A phenylalanine on a β-strand of the target, the SseB protein N-terminal domain-containing protein from bacteria, marked a site where aromatic residues lay among helices and polar loops. The binder was a helical minibinder of 93 residues.

Target sequence: MSNEANFDALVKETIANDGKSGDLTALDNLYGQVLALPTWHFIARGEFPDVRPYVASHPNYAEGKPMIRAFTDLDRLQRFVKENKLDDANGSHMVVSIPTESIIDYLEQFTSQGVHGIWFNSDTVSDGFFVPLTQLRTIKNRLLHIGWKQP

Starting binder sequence: SFDDLEKMSDEELAKKVKKYIIDEYLPDGKEFVKNIKTEEGKKAGKEALKKIEELIEKVDELFKEGRLTDDVYYILMKLIQIYNFLFRLLAEQ

The two are predicted to dock like this:
Amino acid sequence: MSNEANFDALVKETIANDGKSGDLTALDNLYGQVLALPTWHFIARGEFPDVRPYVASHPNYAEGKPMIRAFTDLDRLQRFVKENKLDDANGSHMVVSIPTESIIDYLEQFTSQGVHGIWFNSDTVSDGFFVPLTQLRTIKNRLLHIGWKQP
Amino acid sequence: SFDDLEKMSDEELAKKVKKYIIDEYLPDGKEFVKNIKTEEGKKAGKEALKKIEELIEKVDELFKEGRLTDDVYYILMKLIQIYNFLFRLLAEQ
């Protein structure tokens, strides 16, 4: 039920703000729902013990800065793998799913490696959203402070 | 300019960053989308994205130095919201 939150709708609500209204409820809800997920899903790269989440750049944004590609569900991850030919010769791919209570500690190790953020759901650019990497703990702590609740 | 950020009250900071964002980088979402397809619009968008990243970092440092108020969080989140909008628009090009 709630583990299938409609992130497309949450993203569309954040886009409707033209910057002048001052309403942040939609963005708080988007980030709150992302942090309420039981796990975050990543495409696994490298070999044990150096398994890492997949990172990629895009030519049309911010100097091509690389971002961790994350997914709210495995179906989106699978579409991204297939469309970007990240599966192996057998059509298989490896996934890293990190429990959300551990996600900030897990991701902090990558801040010094030139990664500039997290791009969720980039299987479909119009459905995707940016989650800041270095400000993620600040956002989580603030949502807890204001008593944000899953609607 | 934001050179004196450390000297501003949190209310002054919030007003200055809000005015800068509204006046410089997101005056009208519809008009902005129309211009993003041109090379000039893309270049301006990429420059705005970089400046927003710098502002996010500066505001976050003030936040971590114990200057957390609703106004400072509001500004941080507005910057991230605008980053999301512009990032997606540029990524679609």

All structures and binding effects described here were computed rather than measured and, however plausible, remain predictions. In the starting model, binder helix 4 ran across target Y31, W119 and F130, with helix 3 in support. Each step introduced mutations into the parent sequence, meaning the best binder up to that point.

## Step 1: D3E and I80L

D3E with I80L appeared beneficial to predicted binding. Binder position 3, in a loop, had no stable target contact before or after. In helix 4, I80 had packed against target Y31 and P132, whereas L80 lay against F130 and P132. Leucine branches farther from the backbone and may have fitted this hydrophobic patch better, although neither mutation was tested alone. Both entered the parent sequence.

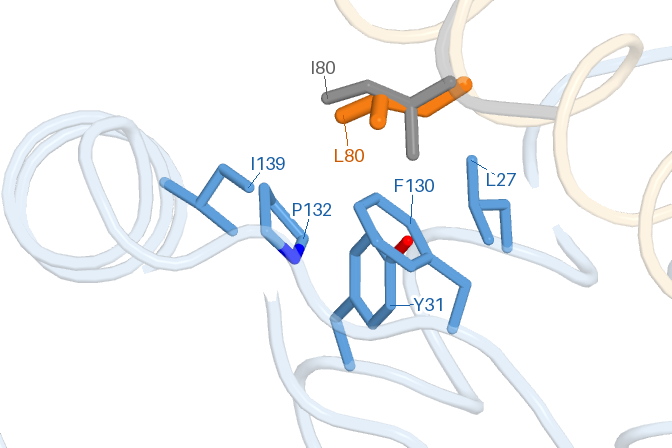
I80L near target Y31, F130 and P132, with the old side chain gray, the new one orange and target residues blue. In every panel, a dashed line is a polar contact in that particular model; the text follows the consensus of the predictions, so the two can differ.

## Step 2: M77F and Q81W

With M77F and Q81W introduced into helix 4, the complex was predicted to be less stable. F77 kept the methionine's contacts with target L27 and Y31, lost L24 and added D28, I139 and R142. Q81 had only grazed the target, while W81 hydrogen-bonded to the backbone of target T14 and pressed against the N17–G19 stretch. The rings may have crowded that loop, since binder K78 and F85 lost contacts there. The pair was discarded.

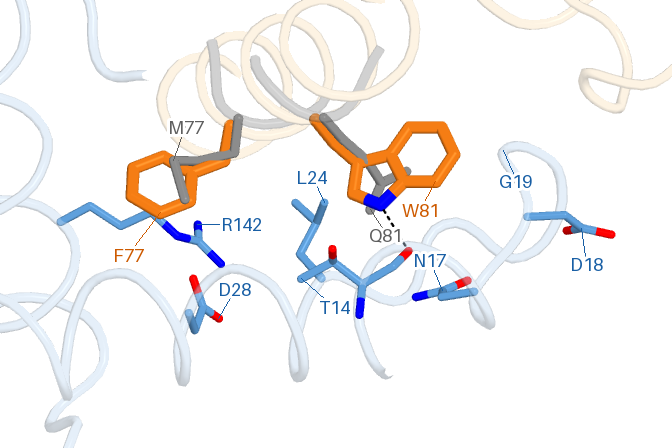
M77F and Q81W among target T14, D18, G19, L24, D28 and R142.

## Step 3: D70N and F87L

For the D70N/F87L variant, predicted binding strength was essentially unchanged. Neither residue at binder position 70 held a stable contact. Farther along helix 4, L87 gave up the phenylalanine's contact with target W119 but retained Y61, M67 and F130, suggesting that a smaller hydrophobic residue could serve this pocket. The parent sequence was kept.

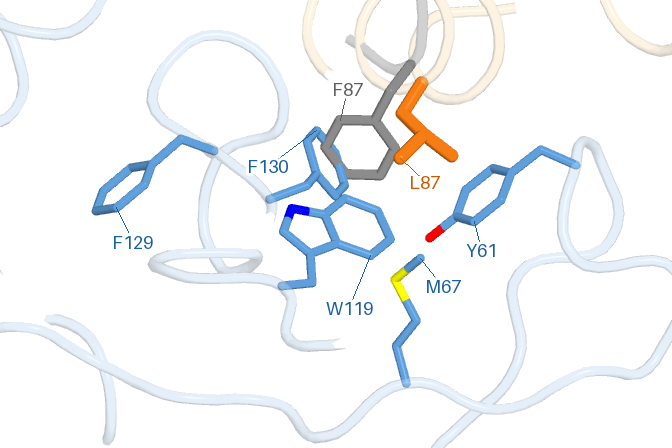
F87L beside target Y61, M67, W119 and F130.

## Step 4: I82L and Y83K

With I82L and Y83K in helix 4, the modelled binder engaged the target less well than the parent sequence did. Position 82 barely reached target G19 in either form. K83 preserved the tyrosine's hydrogen bond to target H116 and its packing on F130, and added a bond to Y61, but binder E53, K78 and R88 lost polar contacts. A flexible, charged chain may have been a poor substitute for a ring, though its effect was not isolated. Neither mutation was retained.

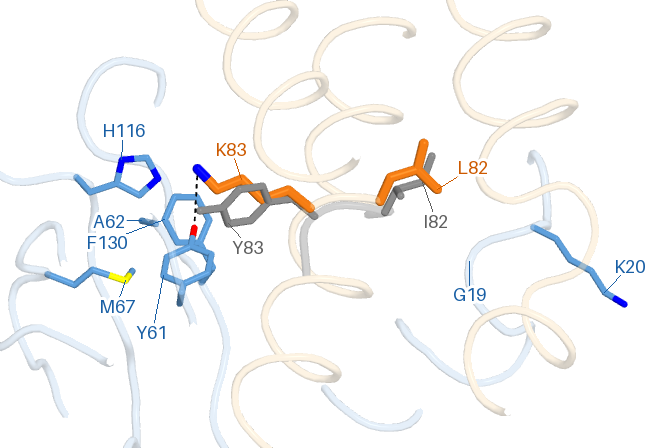
Y83K and I82L with target G19, Y61, H116 and F130.

## Step 5: F63L and E92D

F63L with E92D brought no appreciable change in predicted binding. L63 in helix 3 still rested on target T138, and D92 at the end of helix 4 still touched target V125. Both contacts apparently tolerated a smaller side chain of similar character. The parent sequence stood.

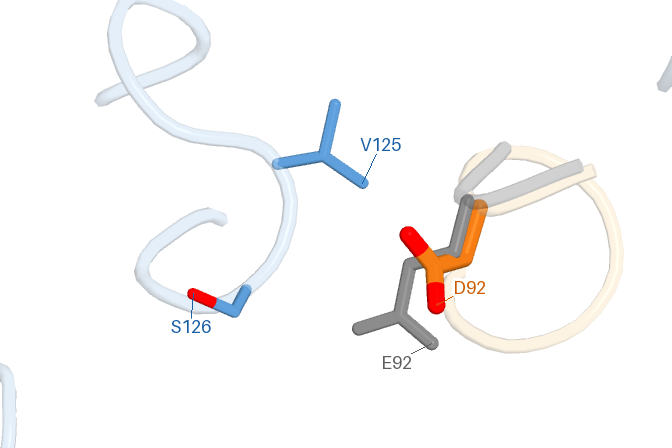
E92D next to target V125 and S126.

## Step 6: L26W and I82E

L26W with I82E appeared strongly detrimental to predicted binding, and no reliable bound arrangement emerged. L26, in a binder loop, had lightly touched target K20, and I82 in helix 4 had lightly touched G19. Such marginal contacts did not explain the loss, although added bulk or a new charge could have disturbed the binder's own packing. Both were rejected.

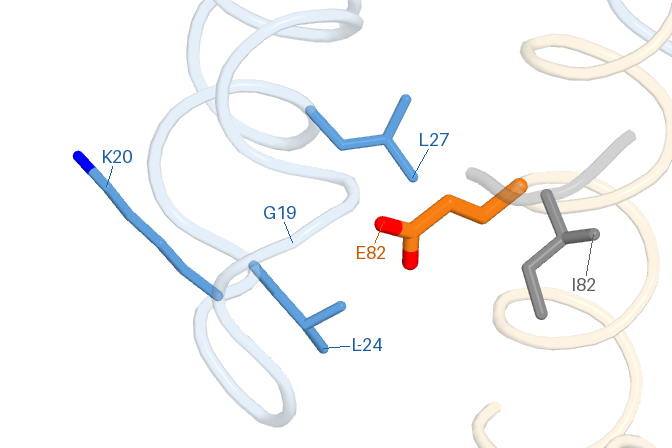
I82E near target G19, K20, L24 and L27.

## Step 7: D70E

Once the binder acquired D70E, the computed complex was far less stable and could not be positioned with confidence. D70, early in helix 4, had formed a salt bridge with target R142 in the starting model but had no stable contact in the parent sequence. The contacts did not explain why one extra methylene mattered so much when asparagine had been tolerated in step 3. Aspartate was kept.

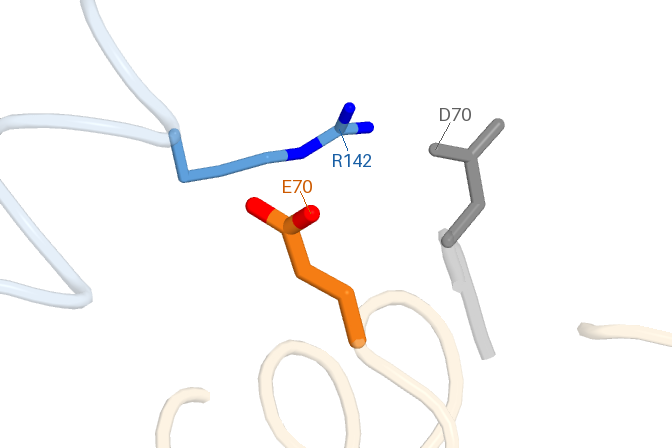
D70E superimposed on the parent pose, near target R142.

## Step 8: I22M and F63Y

For the I22M/F63Y variant, predicted binding strength fell sharply, leaving no dependable model of the complex. I22 in helix 1 had only brushed target K20, and F63 in helix 3 had packed against target T138. As leucine had been tolerated at 63, the added hydroxyl was a possible cause, but so was altered packing around M22. Neither was carried forward.

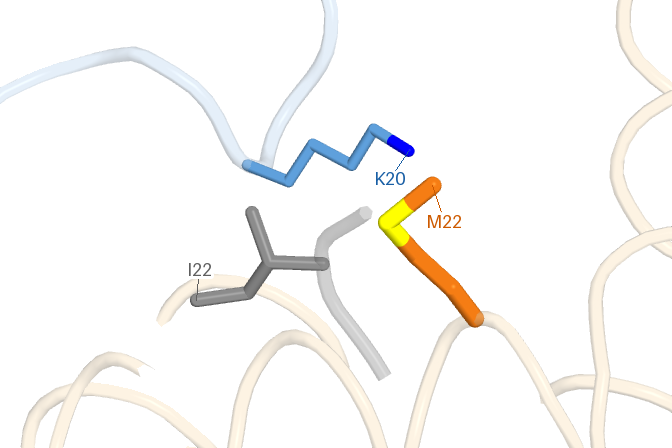
I22M superimposed on the parent pose, near target K20.

## Step 9: Y83L

With Y83L in place, the target was predicted to be engaged far less well, and the binder's position became uncertain. Y83 in helix 4 had combined a hydrogen bond to target H116 with packing against F130. Leucine has neither a polar tip nor a flat ring, so hydrophobicity alone seemed insufficient here. Tyrosine was retained.

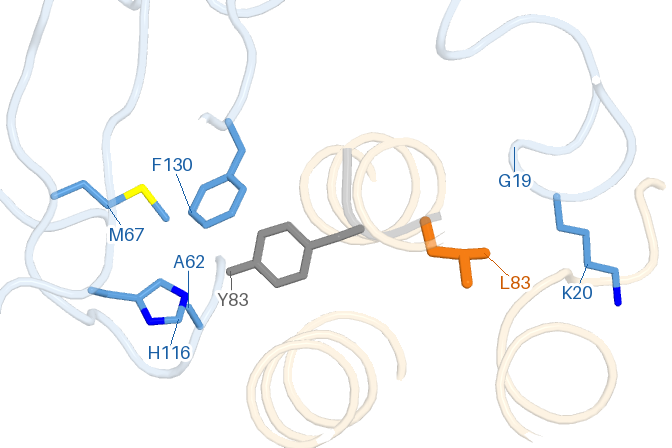
Y83L superimposed on the parent pose, near target M67, H116 and F130.

## Step 10: K78N and N84Q

K78N with N84Q marked a large regression in predicted binding, with no credible pose. In helix 4, K78 had hydrogen-bonded to the backbone of target K20 and G22. N84 had bonded to target Y31 and the F130 backbone while also packing against F130. Shortening the first side chain or lengthening the second could have misaligned these bonds. The pair was dropped.

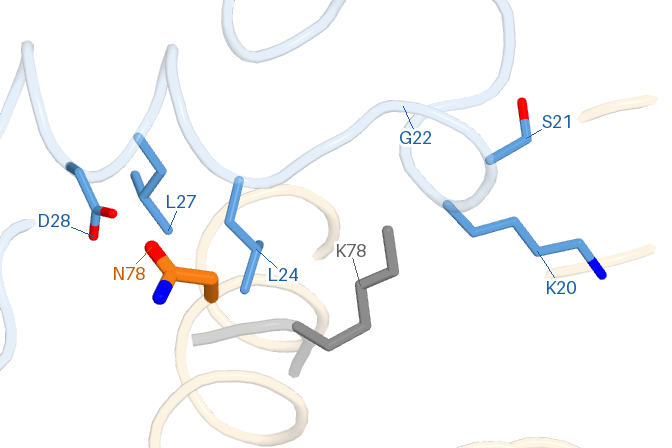
K78N superimposed on the parent pose, near target K20, S21, G22 and L24.

## Step 11: Y83W

Y83W appeared highly detrimental to predicted binding, and the complex was not reliably modelled. Tryptophan is aromatic and can donate a hydrogen bond, but it is wider than tyrosine and carries its donor elsewhere. It probably could not reproduce the fit of binder Y83 against target H116 and F130. The parent sequence was unchanged.

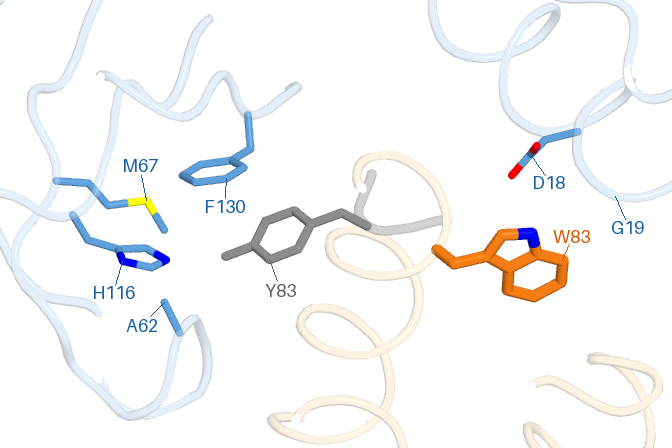
Y83W with target A62, M67, H116 and F130.

## Step 12: R88N

When the binder acquired R88N, the complex was predicted to be more stable. Late in helix 4, R88 had lain against target S126 and hydrogen-bonded to the G128 backbone. N88 instead bonded to the S126 backbone and packed on target I15. Binder E53 lost its salt bridge to target K65, but binder I22, P27 and G29 gained contacts with target K20 or D18. The compact amide may have let the binder settle closer to that loop. R88N joined the parent sequence.

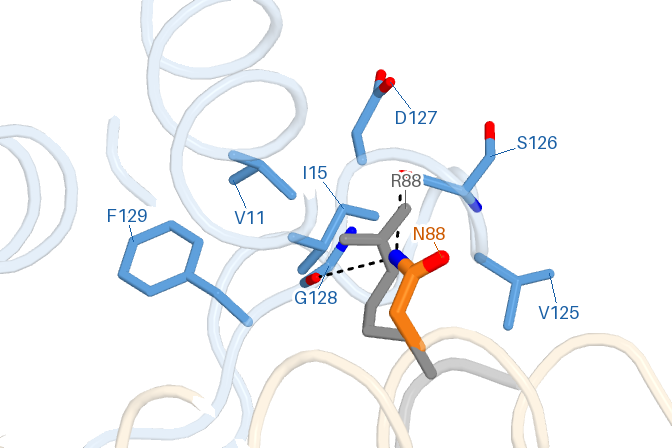
R88N among target I15, V125, S126 and G128.

## Step 13: K51R and N88F

For the K51R/N88F variant, predicted binding weakened. Position 51 in helix 3 had no stable target contact with either residue. F88 packed against target I15 and S126 but could not make the asparagine's hydrogen bond, and the contacts of binder I22, P27 and G29 with target K20 and D18 disappeared. Bulk at 88 was the likelier cause. Both mutations were set aside.

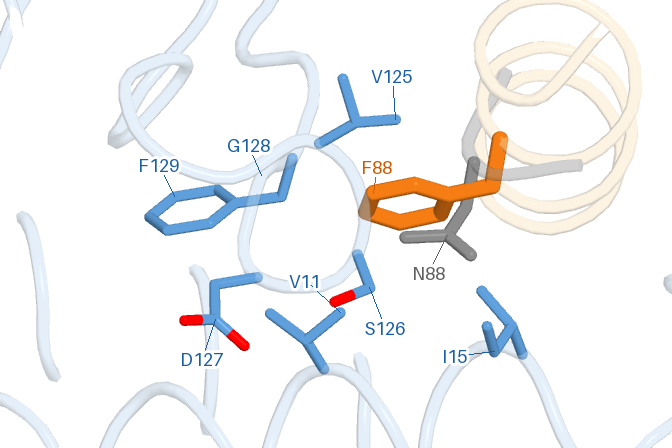
N88F among target V11, I15, S126 and G128.

## Step 14: Y83V

With Y83V in place, modelled engagement of the target was much poorer, and no trustworthy pose was found. Valine is short, nonpolar and unfavorable in helices. It presumably could neither reach target H116 nor cover F130 as binder Y83 had. The mutation was not adopted.

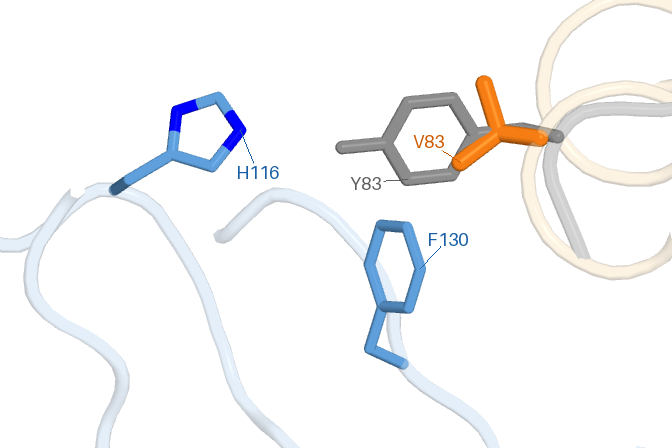
Y83V facing target H116 and F130.

## Step 15: L76F

L76F left predicted binding about level with that of the parent sequence. In helix 4, F76 kept the leucine's contacts with target Q135 and T138 and extended to I139. Binder D60 and Y73 gained contacts on the same target helix, while binder I22, G29 and K46 lost contacts with target loops. These shifts may have cancelled out, and leucine was kept.

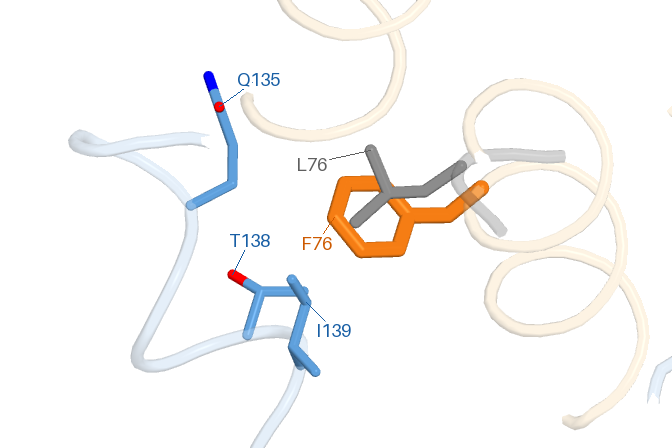
L76F against target Q135, T138 and I139.

## Step 16: Y74D and N84Q

Y74D with N84Q appeared severely detrimental to predicted binding and gave no well-defined complex. Y74D replaced a helix 4 ring that had packed on target L24 with a short, charged group. N84Q again lengthened the amide that had bonded to target Y31 and F130. Its presence in two large losses made it suspect, but it was never tested alone. Both were discarded.

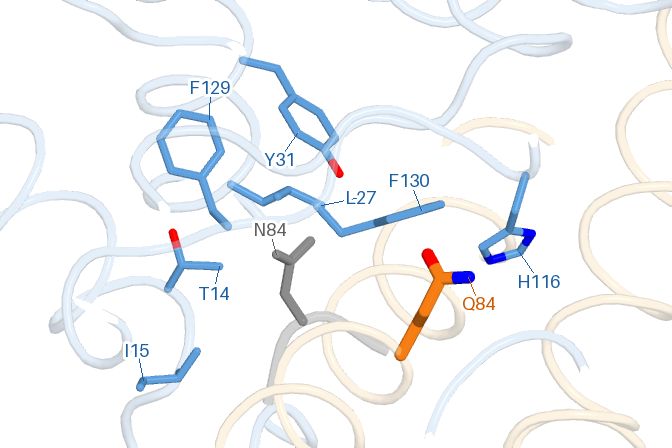
N84Q superimposed on the parent pose, near target Y31, F129 and F130.

## Step 17: T69S and N88F

With T69S and N88F introduced, the complex was expected to be less stable. Binder loop position 69 made no lasting target contact in either form. F88 again touched target I15 and S126 without the backbone hydrogen bond, and binder G29 again lost its bond to target D18. The same result beside a different non-contacting mutation strengthened the case against phenylalanine at 88. The parent sequence remained.

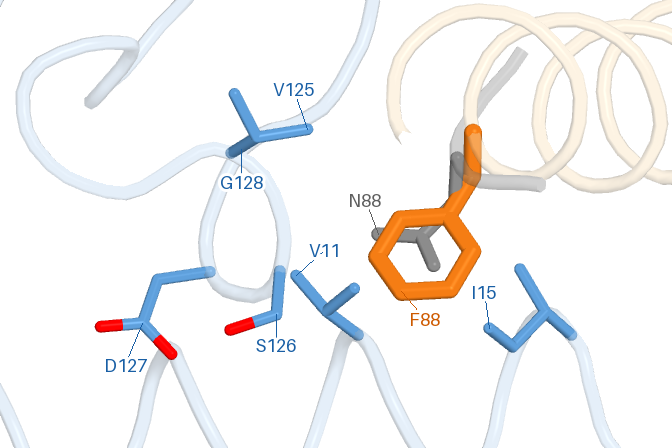
N88F near target I15, V125 and S126.

## Step 18: L76F and K78H

For the L76F/K78H variant, predicted binding strength held steady. F76 again added target I139 to its contacts. H78 kept the lysine's hydrogen bond to the backbone of target S21, added one to the K20 backbone and packed on target L24, which binder M77 no longer touched. Since L76F alone had been neutral, histidine seemed an adequate replacement for lysine. Neither mutation was adopted.

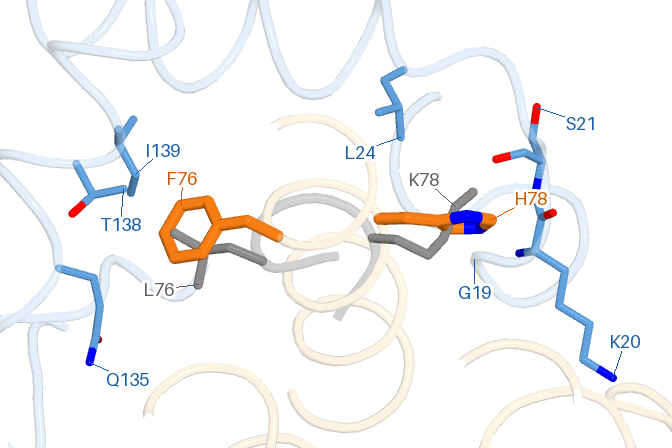
K78H and L76F with target K20, S21, L24, Q135, T138 and I139.

## The resulting design

The best design came from step 12 and carried D3E, I80L and R88N. It was predicted to bind far better than the starting binder, with a confidently modelled interface.

Final binder sequence: SFEDLEKMSDEELAKKVKKYIIDEYLPDGKEFVKNIKTEEGKKAGKEALKKIEELIEKVDELFKEGRLTDDVYYILMKLLQIYNFLFNLLAEQ

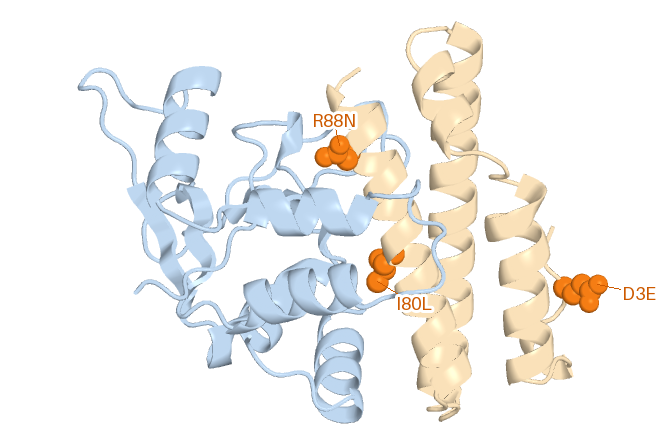
The whole complex, with the target pale blue, the binder pale orange and side chains that differ from the start as orange spheres.

## What the predictions favored

The predictions favored an interface carried by binder helix 4 and centered on target F130. Binder position 83 needed tyrosine to pack on F130 and hydrogen-bond to target H116. Leucine, valine and tryptophan there each caused a large predicted loss, and lysine fared worse in a paired change. Next to it, the models favored asparagine at 84, bonded to target Y31 and the F130 backbone, and leucine at 80, although neither preference was isolated. At 88, small, polar asparagine was preferred to arginine and apparently to phenylalanine.

Around this center, hydrophobic binder residues covered the target: Y74 and M77 on L24, and position 87 in the pocket formed by Y61, M67 and F130. Leucine or phenylalanine was tolerated at binder positions 63, 76 and 87, and lysine or histidine at 78 could bond to the target's loop backbone. The predictions argued against glutamate at 70 and against large rings at 77 and 81 together. Bulk that merely added contacts brought no predicted gain, and even residues at the edge of the interface were not always safe to change.